The target is a transposase from Mycobacteriaceae, possibly a single domain of it.

Target sequence: MPFLGCDHGSVAVGGLPEIDVARVQRWCAGQVPEHVRDQVRVECDVAPRHLTICECRPPWREDFGPDWTRFPIARLHYTKATGLWTLYWRDSNEKYHRYAPLDPSPQVQDLLDYLDARADPIFWG

Starting binder: GEEERKKLEEFLKDLEEALEKLNRGGVDLKEFLEELEEMYKRRGFDVERLREFAKPVESKDPVEGRYAIRRFLRHMIEQVERYLARQ

Every structure and every effect on binding described here is a computer prediction, not a measurement.

## R49K and F72L

In the starting binder, the first parent, R49 (helix 3) packs against target W60 and hydrogen-bonds to its backbone, while F72 (helix 4) grazes target R57. Do R49K and F72L give the target a stronger partner?

No, the prediction is an equivalent one, so the parent stays. K49 only brushes W60, and L72 settles against R57. Either these contacts matter little or the changes cancel.

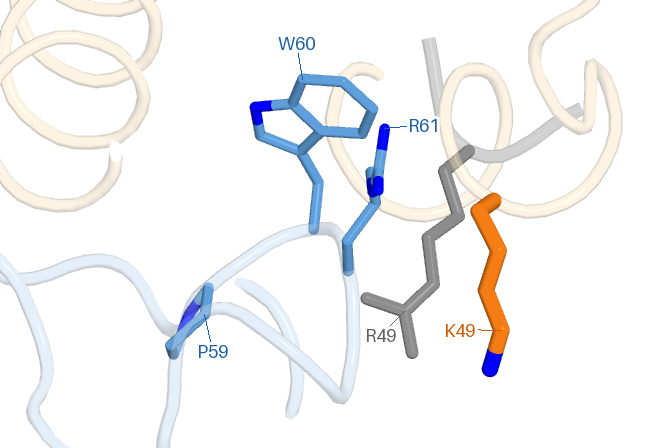
R49K near target P59, W60 and R61, with the old side chain gray, the new one orange and target residues blue. Here and below, any dashes link polar atoms that lie close in one sampled model; some don't hold up in repeat predictions, and the text doesn't count them.

## R71K and Q79V

On helix 4, R71 salt-bridges target E55, lies against target F71 and W124, and hydrogen-bonds to the W124 backbone. Q79 hydrogen-bonds to target T69 and the P58 backbone. Do R71K and Q79V raise affinity?

No, predicted affinity falls sharply. K71 keeps only the salt bridge, and V79 touches target P59, W60 and F64 without hydrogen bonds. Losing either polar network could explain the drop.

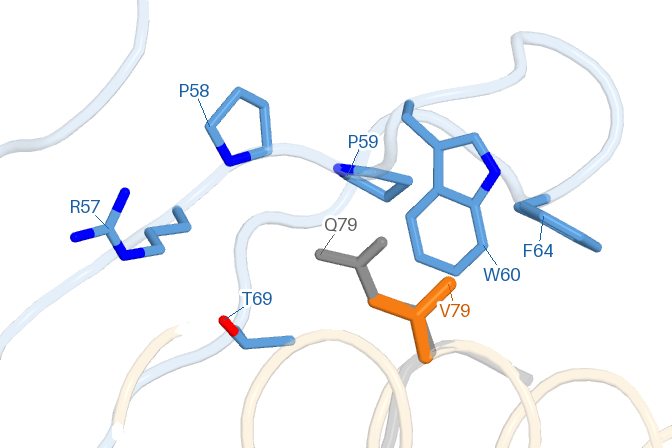
Q79V with target residues R57 to W60, F64 and T69.

## V80A and Y83L

Late in helix 4, V80 and Y83 both rest on target F64, and Y83 also reaches target D63. What do V80A and Y83L do to the strength of the complex?

They are predicted to weaken it. A80 scarcely reaches F64, and L83 keeps F64 but loses D63. The smaller side chains probably cover this patch less well.

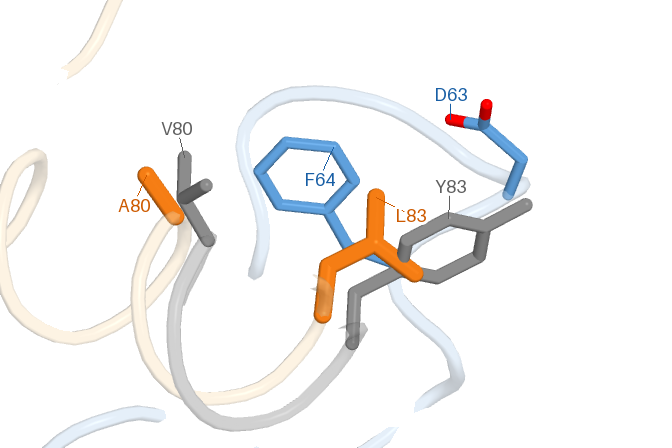
Y83L and V80A beside target D63 and F64.

## R49P and H75E

Binder R49 leans on target W60. H75, midway along helix 4, hydrogen-bonds to target E55 and T69 and nestles against C56, R57, R70 and F71. Would R49P and H75E make a stronger partner?

No, a much weaker one is predicted. P49 still touches W60. E75 forms a salt bridge with target R57 but puts negative charge beside E55, its former hydrogen-bond partner. That repulsion is a likely cost, though proline may also strain helix 3.

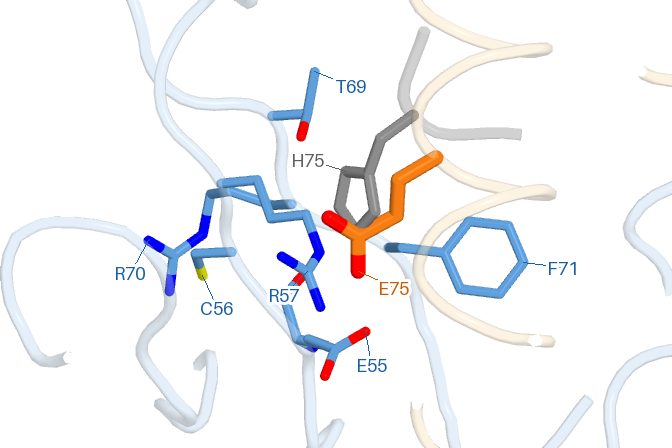
H75E among target residues E55 to R57 and T69 to F71.

## F53A and M76L

F53 in helix 3 lies against target R57, and M76 in helix 4 against target W60. Is this a gain-of-affinity pair?

Yes, predicted affinity improves, and this mutant becomes the parent. A53 makes a backbone hydrogen bond to R57, L76 keeps the W60 contact, and binder L50 joins it there. Removing the ring may let helix 3 sit closer, but leucine could also contribute.

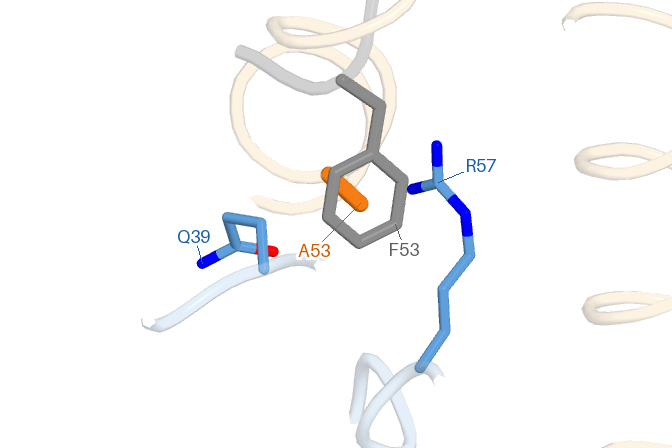
F53A near target Q39 and R57.

## E52K and A53F

In helix 3, E52 grazes target Q39, and A53 has its backbone bond to target R57. How do E52K and A53F affect the complex?

The modelled complex weakens. K52 packs against Q39, while the restored F53 trades the backbone bond for side-chain contact. This fits a preference for a small residue at 53, although the lysine may share the blame.

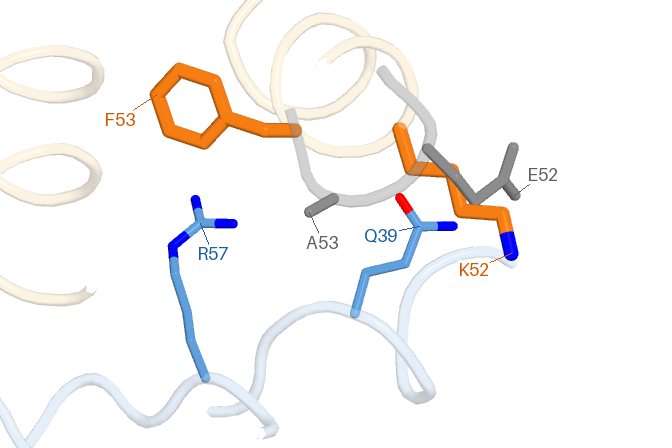
A53F and E52K with target Q39 and R57.

## R71M and Y83L

Binder R71 engages target E55, F71 and W124, and Y83 rests on target F64. Does the target get a stronger partner from R71M and Y83L?

No, a far weaker one is expected. L83 still meets F64. M71 touches E55 and F71 but loses the salt bridge and W124. Y83L was part of a milder loss earlier, which points tentatively to arginine's charged, hydrogen-bonding tip.

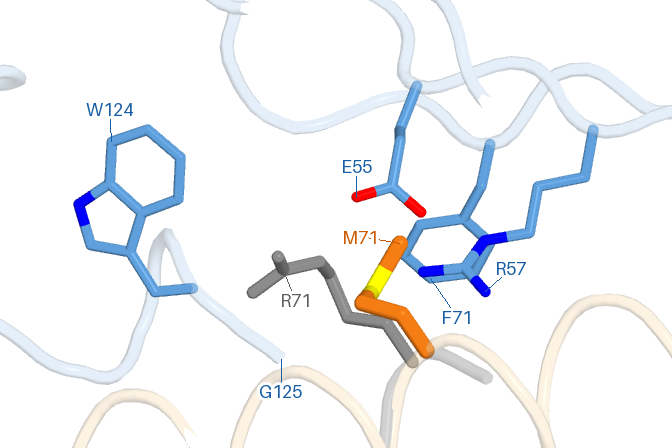
R71M with target E55, R57, F71, W124 and G125.

## R49V and E78Q

In this parent, R49 salt-bridges target E62, and E78 on helix 4 touches target T69. Do R49V and E78Q improve affinity?

No, computed affinity is about the same, and neither edit is kept. V49 packs against target W60, while Q78 keeps T69 and hydrogen-bonds to the target R70 backbone. Neither original charge appears essential.

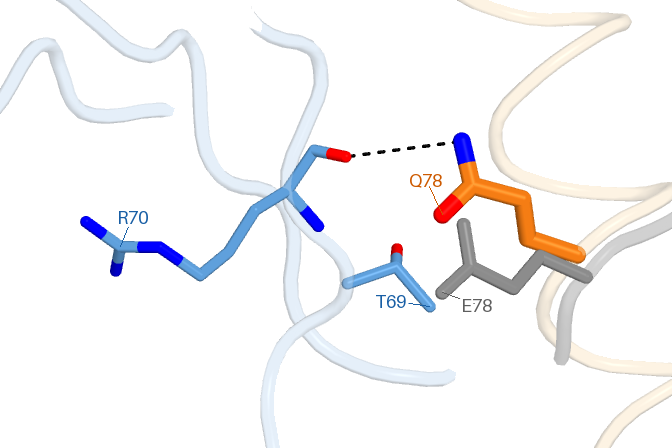
E78Q beside target T69 and R70.

## H75N and R82Y

Binder H75 spans the target strands carrying E55 and T69, and R82, further along helix 4, hydrogen-bonds to the target D67 backbone. What do H75N and R82Y do to binding?

They weaken it in the prediction. N75 keeps only the T69 bond and contact with target R57, while Y82 finds no lasting partner. Asparagine probably fills the site less fully than histidine, and losing D67 may add to the cost.

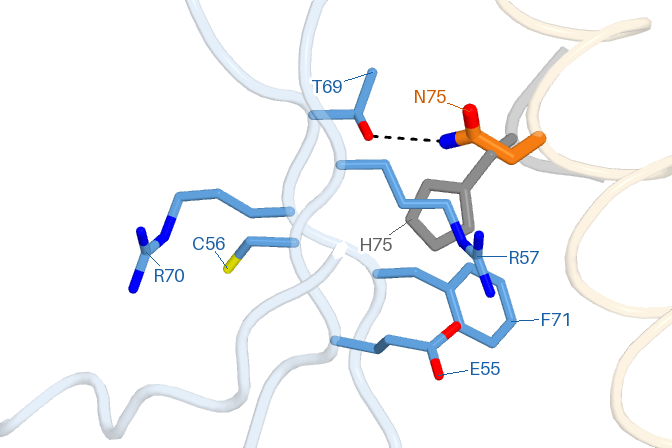
H75N among target residues E55 to R57 and T69 to F71.

## R49S and V80A

Binder R49 pairs with target E62, and V80 now only skims target F64. Are R49S and V80A enough for a stronger partner?

No, the predicted partner is equivalent, and the parent stays. S49 grazes target W60, and A80 has no consistent contact. Position 49 again looks tolerant, and the tolerance of V80A hints that Y83L drove their earlier joint loss, albeit in another parent.

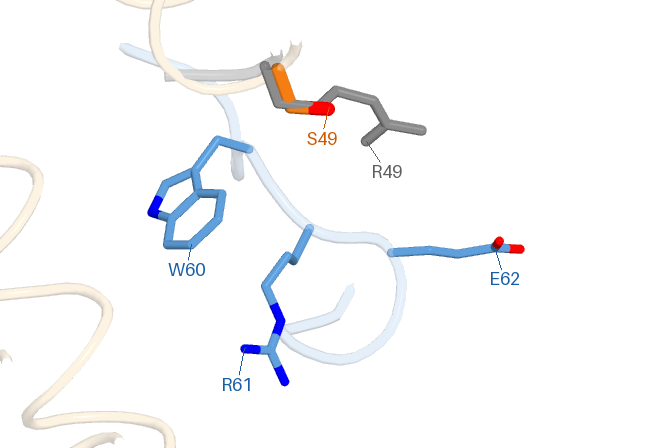
R49S near target W60, R61 and E62.

## Y67I and R86H

Early in helix 4, Y67 lies against target P121 and W124. At its far end, R86 brushes target D63, F64 and G65. Is there an affinity gain from Y67I and R86H?

No, predicted affinity drops steeply. I67 keeps only W124, and H86 makes no steady contact. Since R86 contributed little contact, losing tyrosine's broad ring is the likelier cause.

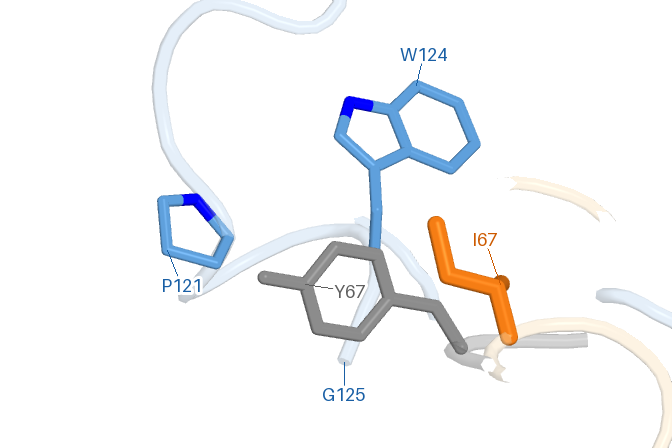
Y67I with target P121, W124 and G125.

## E52Q and P56L

Binder E52 barely reaches target Q39, while P56, also in helix 3, touches target V36, Q39 and V40. What do E52Q and P56L do to the complex?

They are predicted to strengthen it, making this mutant the new parent. Q52 packs against Q39 and L56 against V36, while binder Y40 and D46 pick up target W60. Removing a negative charge near target D38 may help, as may replacing a helical proline, but the edits cannot be separated.

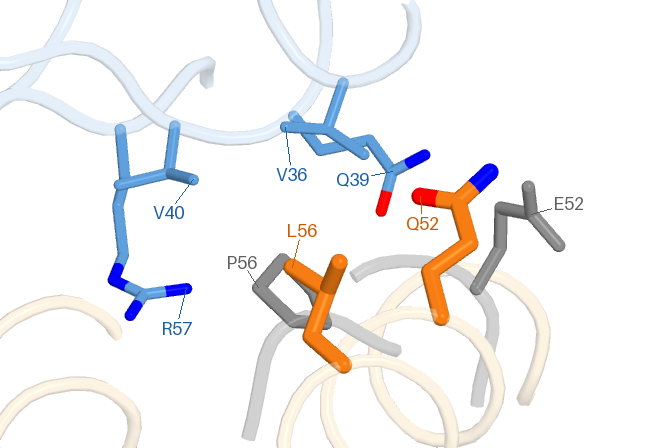
P56L and E52Q with target V36, Q39, V40 and R57.

## R71Y and F72L

Binder R71 holds target E55 and W124, and F72 now rests on target R57. Do R71Y and F72L offer a stronger partner than the parent?

No, the computed partner is weaker. Y71 spreads over target E55, F71, I73, W124 and G125 and hydrogen-bonds to the F123 backbone, while L72 hardly touches R57. The wider contact apparently cannot make up for the lost salt bridge and looser R57 packing.

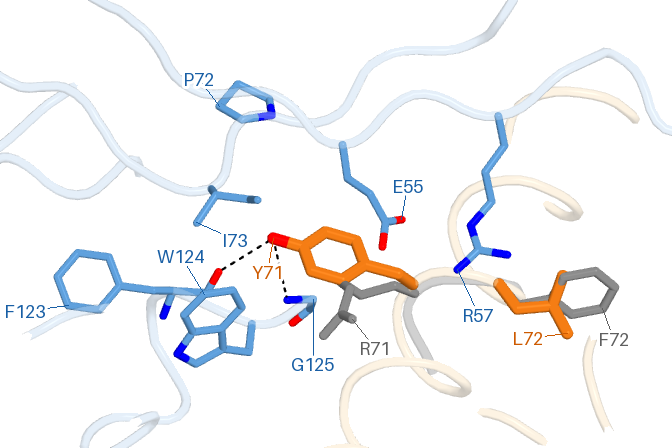
R71Y and F72L amid target E55, R57, P72, I73 and F123 to G125.

## F45M and Q79M

F45, in a binder loop, touches target W60. Binder Q79 hydrogen-bonds to target T69 and the backbones of P58 and W60. Do F45M and Q79M increase affinity?

No, modelled affinity is greatly reduced. Both methionines touch W60, and M79 also packs against target P59, F64 and T69, but its hydrogen bonds are gone. As with valine, nonpolar packing seems a poor substitute at 79, though F45M may also cost something.

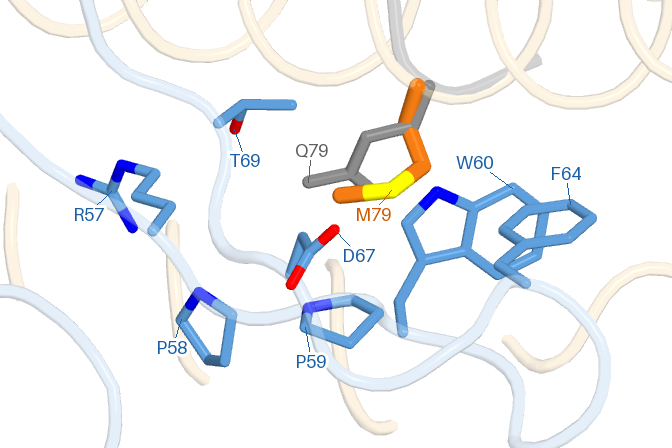
Q79M with target residues R57 to W60, F64, D67 and T69.

## Y40F and R70K

Y40 in helix 2 touches target W60, and binder R70 in helix 4 hydrogen-bonds to the backbone of target G125. How does the complex fare with Y40F and R70K?

It is predicted to weaken. F40 retains W60, but K70 has no stable contact. Lysine's shorter reach may be responsible, though the D46 backbone bond to W60 also disappears.

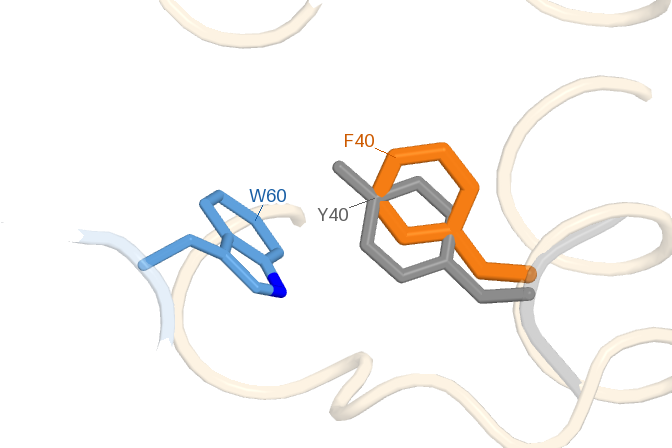
Y40F beside target W60.

## F72Y and Q79H

Binder F72 lies on target R57, and Q79 links target P58, W60 and T69. Would F72Y and Q79H give a stronger partner?

No, a far weaker one is predicted. Y72 stays on R57, and H79 hydrogen-bonds to target T69 and the R57 and P58 backbones, though no longer to W60. These plentiful contacts do not readily explain so large a loss.

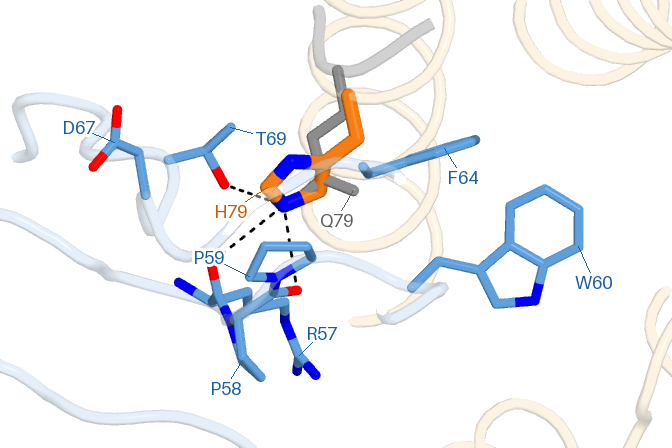
Q79H with target residues R57 to W60, F64, D67 and T69.

## E64Q and R70E

On helix 4, E64 salt-bridges target R118, and binder R70 bonds to target G125. Are E64Q and R70E gain-of-affinity edits?

No, expected affinity falls heavily. Q64 and E70 only graze those partners. Neutral glutamine cannot form the salt bridge, and glutamate cannot donate arginine's hydrogen bond, so both edits plausibly hurt.

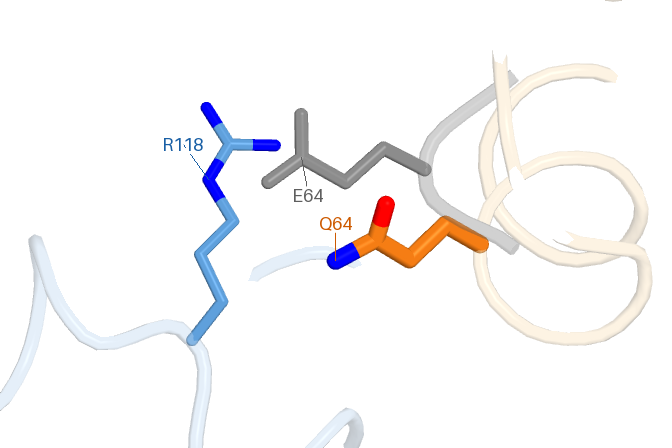
E64Q near target R118.

## E64D and V80T

Binder E64 pairs with target R118, and V80 now packs against target W60 and F64. What do E64D and V80T do to the complex?

They weaken it greatly in the prediction. D64 keeps the charge but loses its contact, probably because it is too short. T80 hydrogen-bonds to W60 in place of nonpolar packing, which may suit this aromatic patch poorly.

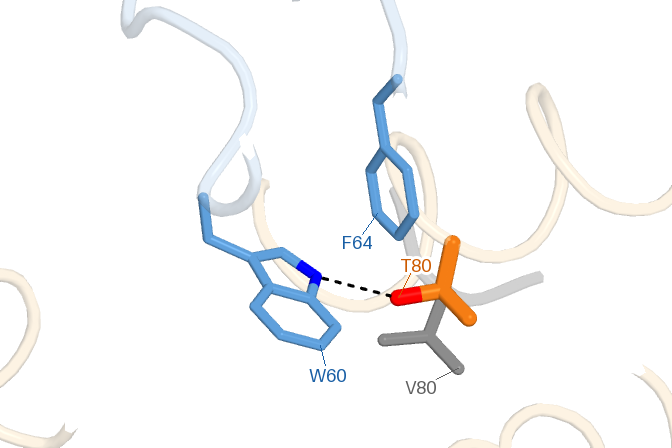
V80T beside target W60 and F64.

## What the target wants

The best design carries E52Q, F53A, P56L and M76L. It is predicted to bind far better than the start, with a confidently modelled interface.

Final binder: GEEERKKLEEFLKDLEEALEKLNRGGVDLKEFLEELEEMYKRRGFDVERLRQAAKLVESKDPVEGRYAIRRFLRHLIEQVERYLARQ

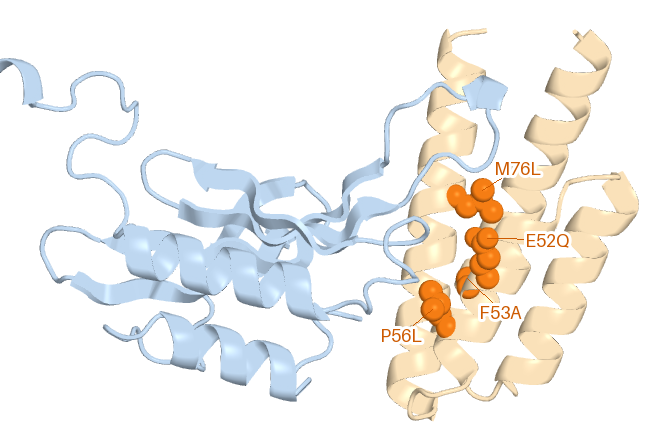
The final complex, with the target pale blue, the binder pale orange and the changed side chains as orange spheres.

Helix 4 carries most of the interface. Because edits came in pairs, individual preferences are inferences. The predictions favor arginine at binder position 71 for target E55 and W124, histidine at 75 between target E55 and T69, and glutamine at 79 for target T69 and the P58 to W60 backbone. On one flank, they favor glutamate at 64, tyrosine at 67 and arginine at 70, facing target R118 through G125. On the other, they favor nonpolar packing around target W60 and F64, including binder L76 and Y83.

In helix 3, the predictions favor a small residue at 53 and the pairing of Q52 with L56, while position 49 accepts lysine, valine or serine. They argue against placing an acid beside target E55, shortening side chains that reach for polar partners, and trading the salt bridges and hydrogen bonds of helix 4 for packing alone.